Biochemist: What is the target, and how does the starting design sit on it?

Structural biologist: The target is an MFS transporter from Micromonospora, possibly just one domain: MPGRGSGRGRAPVPGTPGAGVNRDPAVYWPEPHLTLEPHPRTGPVLVTVSHTVPPERQAAFVGAMRAVGRSRRRTGAMRWGLFRAGERAHVFVEVDQVRSWGEHLRQHGGRLTGADRAVEEQARELVDGEPVVPHLLPADPD

The starting design is a 77-residue minibinder: QSREAMEERLFEQYAPQFVEEQRRRYPDMTDDEARRLLRFIIRAFMAGLDDFIIVADNEEEADEQIRRYREERRRRR

Predicted starting complex, target first:
Amino acid sequence: MPGRGSGRGRAPVPGTPGAGVNRDPAVYWPEPHLTLEPHPRTGPVLVTVSHTVPPERQAAFVGAMRAVGRSRRRTGAMRWGLFRAGERAHVFVEVDQVRSWGEHLRQHGGRLTGADRAVEEQARELVDGEPVVPHLLPADPD
Amino acid sequence: QSREAMEERLFEQYAPQFVEEQRRRYPDMTDDEARRLLRFIIRAFMAGLDDFIIVADNEEEADEQIRRYREERRRRR
């Protein structure tokens, strides 16, 4: 009988005990929702993250995001920026540019340290709801 | 190639994906709103900003901040 491994993935239930934290510590931002996996050399990639932040937390959020930006740059982003969307006073868009899809995967697959995760978690605590993380891909490699 | 031509090329590459994703999260965001946001992002990067934080209430204020970043970088170089 040909072996068919049970591909039944366990629901990714965060089992980490903690004071109100049930998030996968290896990934702060959600994985992209792509219909097809891009080629590893596809690039440059713009990764954007939309954050909803109430007015009373925005100054703290901007401060926390400076540390996030340093982490992004250290782990592979060529450029990093943070915009508050002008017509939506509670929406900030974080953007980074990474050389390729493969580099993006390596950035999040193994380069984050505990300190990186801590700064990301600090920023996430100021945000309402789940972030939106579109990954913007060129039609062709450079 | 001119900076404007490169900006337009980058915008054309990314706009459909960016607009789709922004509107999935914020369904009442219009196409034009999402496009304007992407253009600001691209303009900042093409102005040579490696790291930036721009908090603005409208397009005119955001453009002024980008111009100021560019002027500061030119003076330092």
């Amino acid at each position: 009988m040909p072996g068919r491994g049970s591909g039944r993935g366990r629901a990714p239930v965060p089992g980490t005990p903690g004071a109100g934290v049930n998030r996968d510590p290896a990934v702060y931002w959600p994985e992209p929702h792509l219909t097809l996996e891009p080629h590893p050399r596809t690039g440059p990639v713009l990764v954007t993250v939309s954050h909803t932040v109430p007015p009373e937390r925005q100054a703290a959020f901007v401060g926390a995001m400076r540390a996030v930006g340093r982490s992004r740059r250290r782990t592979g982003a060529m450029r990093w920026g943070l915009f508050r969307a002008g017509e939506r006073a509670h929406v900030f868009v974080e953007v980074d540019q990474v050389r390729s899809w493969g580099e993006h995967l390596r950035q999040h697959g193994g380069r984050l340290t505990g300190a990186d995760r801590a700064v990301e978690e600090q920023a996430r605590e100021l945000v309402d709801g789940e972030p939106v993380v579109p990954h913007l891909l060129p039609a062709d490699p450079d | 190639q001119s900076r404007e031509a490169m900006e337009e090329r980058l915008f054309e590459q990314y706009a459909p994906q960016f607009v789709e994703e922004q509107r999935r999260r914020y369904p009442d965001m219009t196409d034009d709103e999402a496009r304007r946001l992407l253009r600001f992002i691209i303009r900042a990067f093409m102005a040579g900003l490696d790291d930036f934080i721009i908090v603005a209430d409208n397009e005119e204020e955001a453009d002024e901040q980008i111009r100021r970043y560019r002027e500061e970088r030119r003076r330092r170089r």

All structures and binding outcomes here are computer predictions, not measurements. The binder's first two helices lie across the target's sheet, while its strand pairs with target Trp80, Leu82 and Arg84 through backbone hydrogen bonds.

Biochemist: The first step replaces binder residues with Phe45→Leu and Asp51→Glu. What happens?

Structural biologist: Phe45, in the second helix, packs against target Leu46, Arg79 and Val95; Asp51, on the strand, forms a salt bridge with target Arg73. The modelled interface improves, making this the working design. Leu45 keeps target Leu46 and Val95, Glu51 moves onto target Trp80, and binder Asp50 takes over the bridge. Either replacement could be responsible.

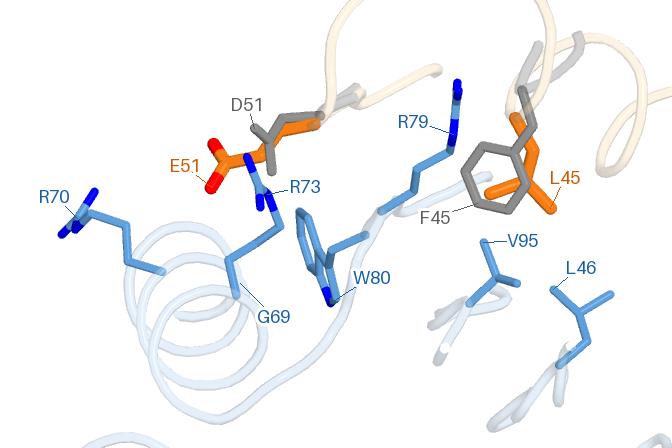
Phe45→Leu and Asp51→Glu near target Leu46, Arg73, Trp80 and Val95, with old side chains gray, new ones orange and target residues blue. Each close-up shows one of several predicted models, with close polar atoms joined by dashes; the text counts only contacts that most of the models share.

Biochemist: What about Glu33→Trp with Glu59→Arg?

Structural biologist: Both helical glutamates lie near the like-charged target Glu87, and Glu33 bridges to target Arg88. The pair ranks worse than the working design. Trp33 touches only target Glu87, and Arg59 has no lasting contact. Losing the bridge may outweigh any relief from repulsion.

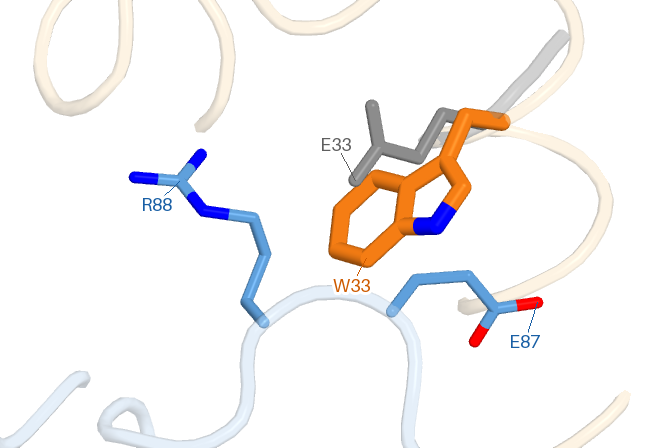
Glu33→Trp beside target Glu87 and Arg88.

Biochemist: And Phe52→His with Asp57→Glu?

Structural biologist: Phe52 pairs its backbone with target Trp80 and Leu82 and rests against target Gly81 and Val95. Asp57, just past the strand, bridges to target Arg84. The modelled interface deteriorates sharply. Glu57 keeps its bridge, but His52 loses the pairing, suggesting that a polar ring suits this hydrophobic spot poorly.

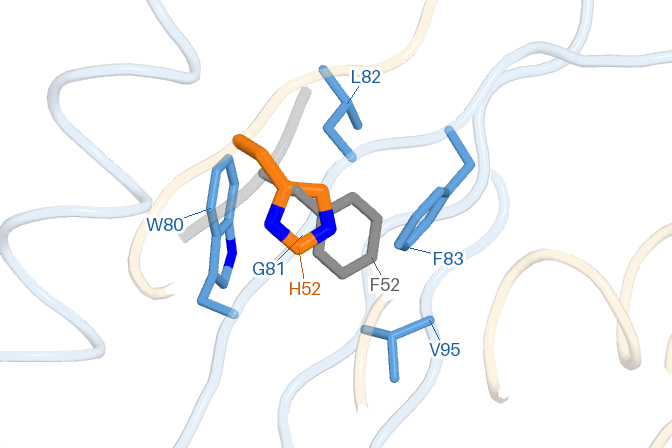
Phe52→His beside target Trp80, Gly81 and Leu82.

Biochemist: Suppose we combine Tyr26→Phe, Met46→Leu, Asp50→Asn and Ile53→Ala.

Structural biologist: Loop residue Tyr26 hydrogen-bonds to target Thr52, Met46 grazes target Arg79, and Asp50 bridges to target Arg73. On the strand, Ile53 nestles among target Val62, Arg66, Trp80 and Leu82. This variant scores below the working design. The hydrogen bond and bridge vanish, Leu46 on the binder makes no steady contact, and Ala53 hardly reaches its pocket. Lost charge and packing are plausible causes.

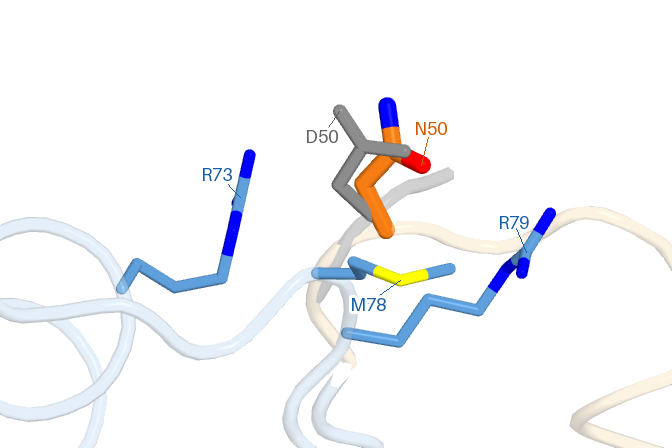
Asp50→Asn near target Arg73.

Biochemist: How do Met29→Ala, Leu45→Asp, Phe52→Leu and Ile53→Met fare?

Structural biologist: Loop residue Met29 leans on target Arg88, Leu45 covers target Leu46 and Val95, and Phe52 and Ile53 line the paired strand. The result is expected to be a much weaker binder. Strand pairing survives, and Ala29 and Met53 keep their partners, but Asp45 trades its packing for a hydrogen bond to target Gln97. A charge on that hydrophobic patch is probably costly.

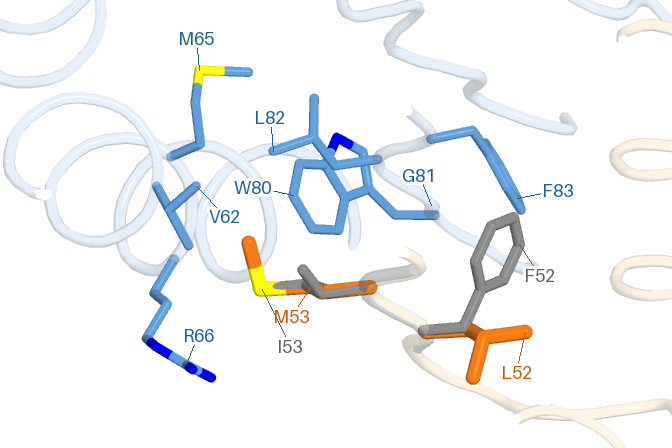
Ile53→Met and Phe52→Leu near target Val62, Trp80, Leu82 and Phe83.

Biochemist: What do Gln22→Arg and Asp57→Thr do?

Structural biologist: Gln22, in the first helix, hydrogen-bonds to target Ser50, and Asp57 bridges to target Arg84. The change is predicted to destabilize the complex. Arg22 preserves the hydrogen bond, while neutral Thr57 only brushes the target, so the missing bridge is the more visible explanation.

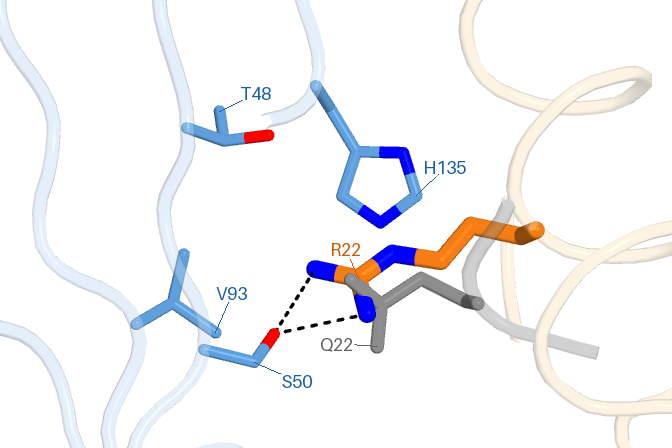
Gln22→Arg beside target Ser50.

Biochemist: And Tyr14→Phe with Arg24→His?

Structural biologist: Both sit in the first helix. Tyr14 hydrogen-bonds to the backbone of target Pro44 and packs on target Leu46, Leu136 and Leu137; Arg24 has no regular partner. The ranking is about level, so the working design stays. Phe14 retains target Leu46 and Leu137, and His24 stays free, suggesting the hydroxyl is dispensable.

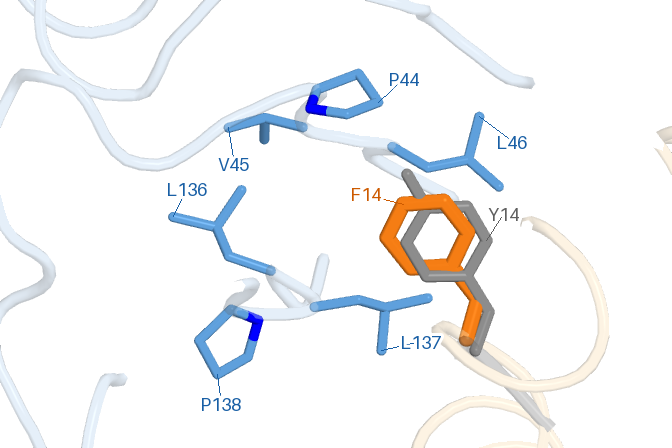
Tyr14→Phe near target Pro44, Leu46 and Leu137.

Biochemist: What of Gln13→Leu, Asp28→Asn, Ile41→Ala and Glu51→His?

Structural biologist: Gln13 touches target Pro138, Asp28 bridges to target Arg88, Ile41 in the second helix covers target Val93 and Val95, and Glu51 meets target Trp80. The modelled interface deteriorates. His51 keeps its partner, but Leu13 makes only glancing contact, Asn28 swaps the bridge for a backbone hydrogen bond, and Ala41 reaches only target Phe83. Thinner packing and lost charge may both matter.

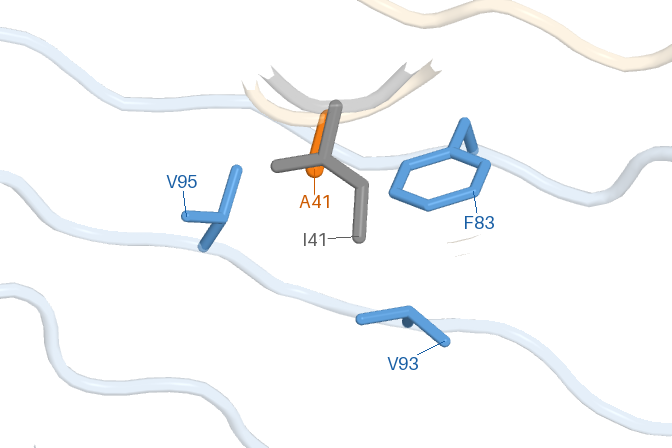
Ile41→Ala over target Phe83, Val93 and Val95.

Biochemist: Take Glu21→Tyr with Glu51→Tyr.

Structural biologist: Glu21, in the first helix, rests on target Pro134, and Glu51 on target Trp80. The variant scores about the same and is set aside. Both contacts persist, and Tyr51 adds target Gly69, Arg70 and a hydrogen bond to the backbone of target Arg66. Extra contacts need not bring a gain.

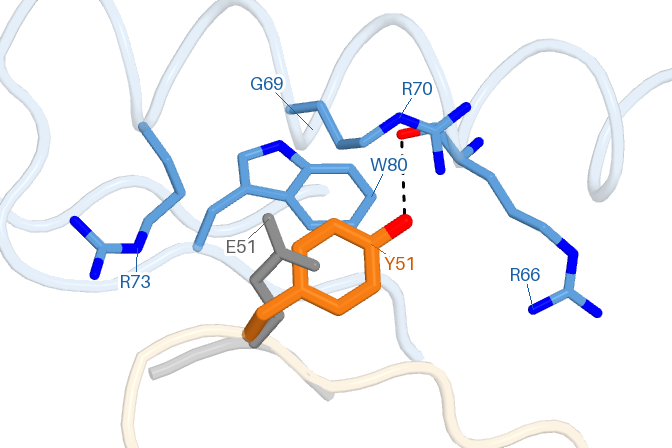
Glu51→Tyr near target Arg66, Gly69, Arg70 and Trp80.

Biochemist: How about Arg24→Gln, Leu37→Trp, Ile41→Leu and Asp57→Gln?

Structural biologist: Arg24 is free, Leu37 in the second helix contacts target Phe83 and Ala85, Ile41 covers the two target valines, and Asp57 bridges to target Arg84. This combination ranks worse. Trp37 and Leu41 both touch more of the sheet, but Gln57 loses the bridge. That loss, or crowding by tryptophan, could explain it.

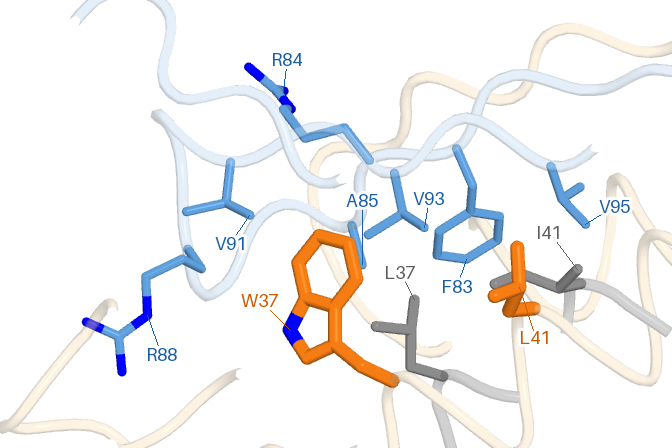
Leu37→Trp and Ile41→Leu against target Phe83, Ala85, Val93 and Val95.

Biochemist: And Gln13→Arg, Tyr26→Phe, Leu38→Phe and Phe40→Ile?

Structural biologist: Gln13 touches target Pro138, and Tyr26 packs on target Ser50 and Val91 while bonding to target Thr52. In the second helix, Leu38 lacks a steady partner and Phe40 meets target Phe83. This is expected to be a stronger binder and becomes the working design. Phe38 reaches target Leu46, Ile40 shifts to target Ala85, Phe26 keeps its packing without the hydrogen bond, and Arg13 skims target Pro141. Better hydrophobic coverage may help, though no replacement is isolated.

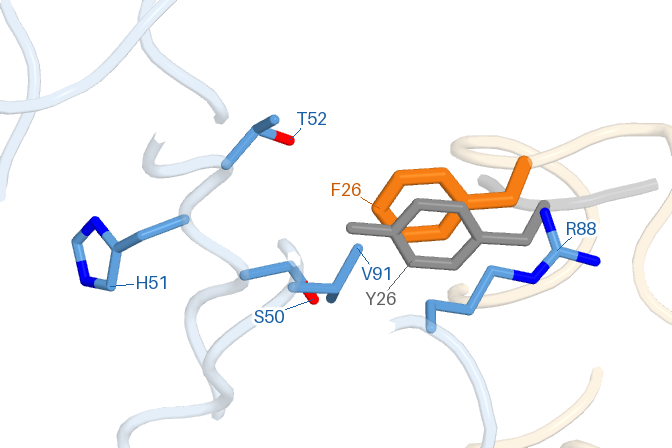
Tyr26→Phe near target Ser50, Thr52 and Val91.

Biochemist: What follows from Arg25→Gln and Leu45→Phe?

Structural biologist: Arg25, in the first helix, hydrogen-bonds to target Ser50 and the backbone of target Val133; Leu45 now touches target Leu46 and Arg79. The modelled interface is essentially unchanged, and neither is kept. Gln25 still bonds to target Ser50, while Phe45 spreads over target Arg79, Phe83, Val95 and Gln97. Either hydrophobic residue seems workable at 45.

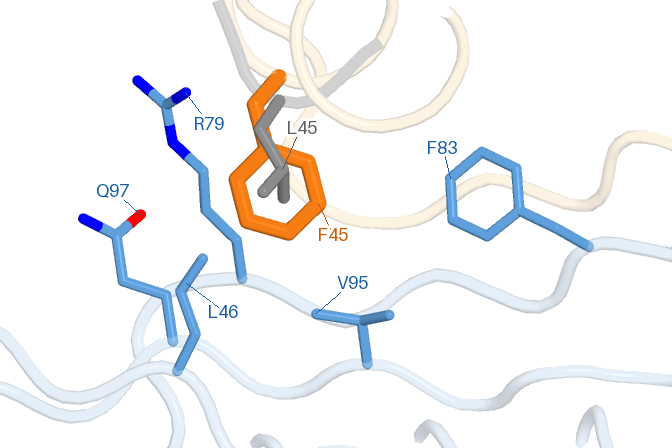
Leu45→Phe among target Leu46, Arg79, Phe83, Val95 and Gln97.

Biochemist: Consider Gln22→Asp, Ile41→Val, Glu51→Lys and Ala56→Ile.

Structural biologist: Gln22 bonds to target Ser50, Ile41 covers target Phe83, Val93 and Val95, Glu51 touches target Trp80, and Ala56 pairs its backbone with target Arg84. The variant scores far below the working design. The binder cannot be placed reliably, so there are no contacts to explain why.

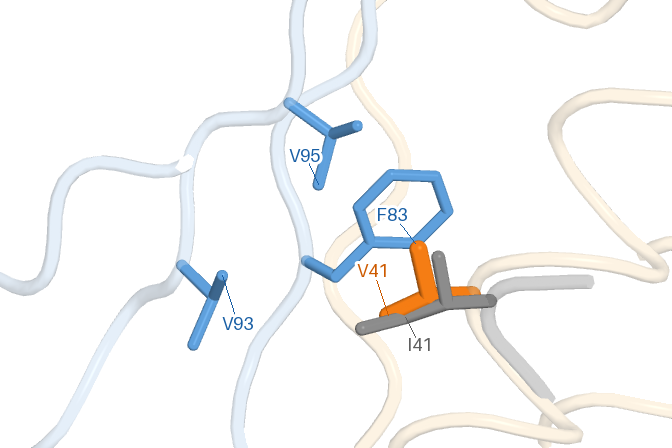
Ile41→Val with target Phe83, Val93 and Val95.

Biochemist: What about Arg25→Asn, Met29→Gln, Glu33→Lys and Leu45→Met?

Structural biologist: Arg25 bonds to target Ser50 and Val133, Met29 and Glu33 engage target Arg88, and Leu45 meets target Leu46 and Arg79. Together they are predicted to destabilize the complex. Gln29 and Met45 still pack, but Asn25 loses both hydrogen bonds. Lys33 bridges to target Glu87, while binder Asp28 and Arg36 lose their bridges, so the charge reversal may upset this network.

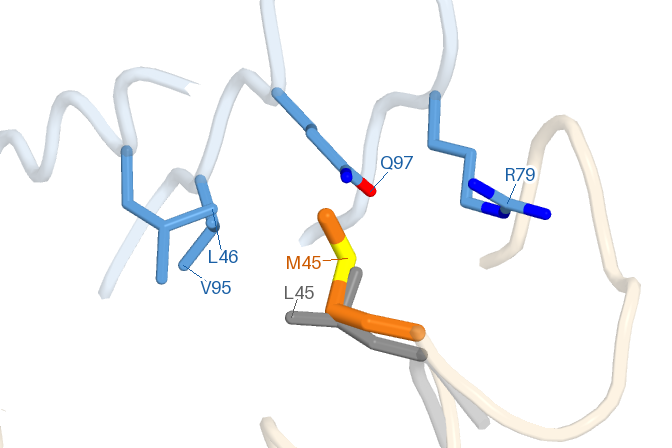
Leu45→Met near target Arg79, Val95 and Gln97.

Biochemist: And Phe18→Trp, Gln22→His, Met29→Asp and Arg36→Tyr?

Structural biologist: Phe18 and Gln22 meet target Thr48 and Ser50, respectively; Met29 leans on target Arg88, and Arg36 bridges to target Glu87. The design ranks worse. Trp18 gains contacts, and Asp29 bridges to target Arg88, but binder Asp28 stops doing so. His22 loses the hydrogen bond and Tyr36 the bridge, which may outweigh the gains.

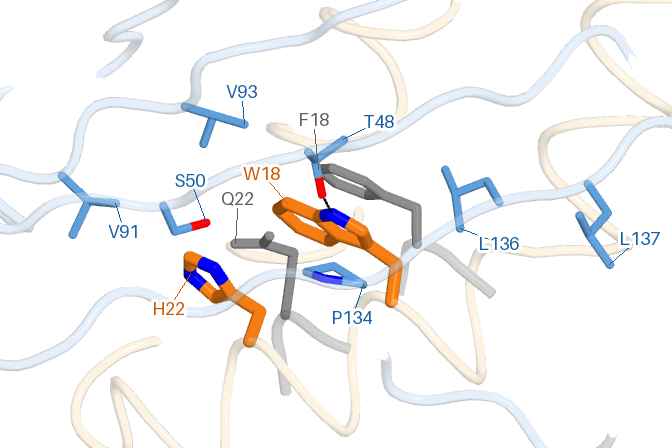
Phe18→Trp and Gln22→His near target Thr48, Ser50, Val93 and Leu136.

Biochemist: How do Glu33→Phe, Leu45→Ala, Leu49→Asn and Asp50→Asn compare?

Structural biologist: Glu33 and Asp50 bridge to target Arg88 and Arg73, respectively; Leu45 packs on target Leu46 and Arg79, and loop residue Leu49 grazes the latter. The modelled interface deteriorates greatly. Phe33 and Asn50 stay in contact without their bridges, while Ala45 and Asn49 scarcely reach the target. The losses probably add up.

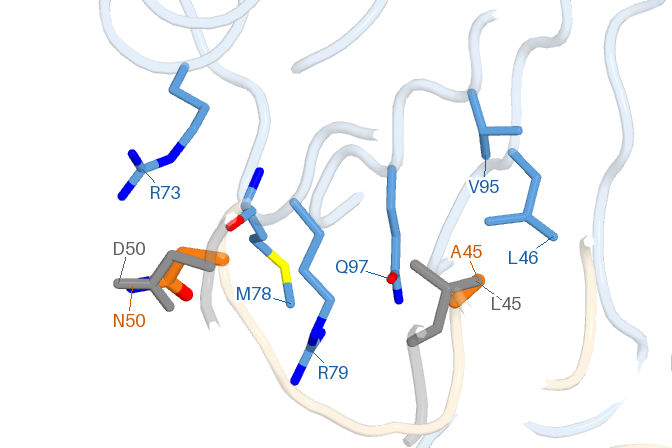
Asp50→Asn and Leu45→Ala near target Leu46, Arg73 and Arg79.

Biochemist: Which design comes out best overall?

Structural biologist: The one carrying Gln13→Arg, Tyr26→Phe, Leu38→Phe, Phe40→Ile, Phe45→Leu and Asp51→Glu. It ranks better than the start, with a confidently predicted interface: QSREAMEERLFERYAPQFVEEQRRRFPDMTDDEARRLFRIIIRALMAGLDEFIIVADNEEEADEQIRRYREERRRRR

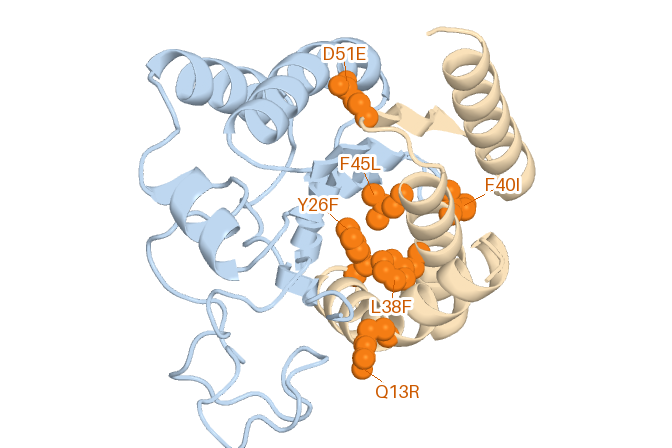
The final complex, with the target pale blue, the binder pale orange and side chains that differ from the start as orange spheres.

Biochemist: So what does this target want from a binder?

Structural biologist: Replacements come in groups, so single-position lessons are inferences. The predictions favor a strand paired along target Trp80 to Arg84, with binder Phe52 and Ile53 retained. They favor hydrophobic cover for target Leu46, Phe83, Val93 and Val95: an aromatic ring at binder position 14, Phe38, Ile41, and leucine or phenylalanine at 45.

Around that core, they favor acidic binder residues at 28 and 33 for target Arg88, at 50 for target Arg73 and at 57 for target Arg84. Binder Arg36 complements target Glu87, and Gln22 bonds to target Ser50. The hydroxyls at binder positions 14 and 26 look optional. Avoid neutralizing those acids, shrinking 41, 45 or 53 to alanine, placing aspartate at 45 or histidine at 52, and adding bulk merely to make more contacts.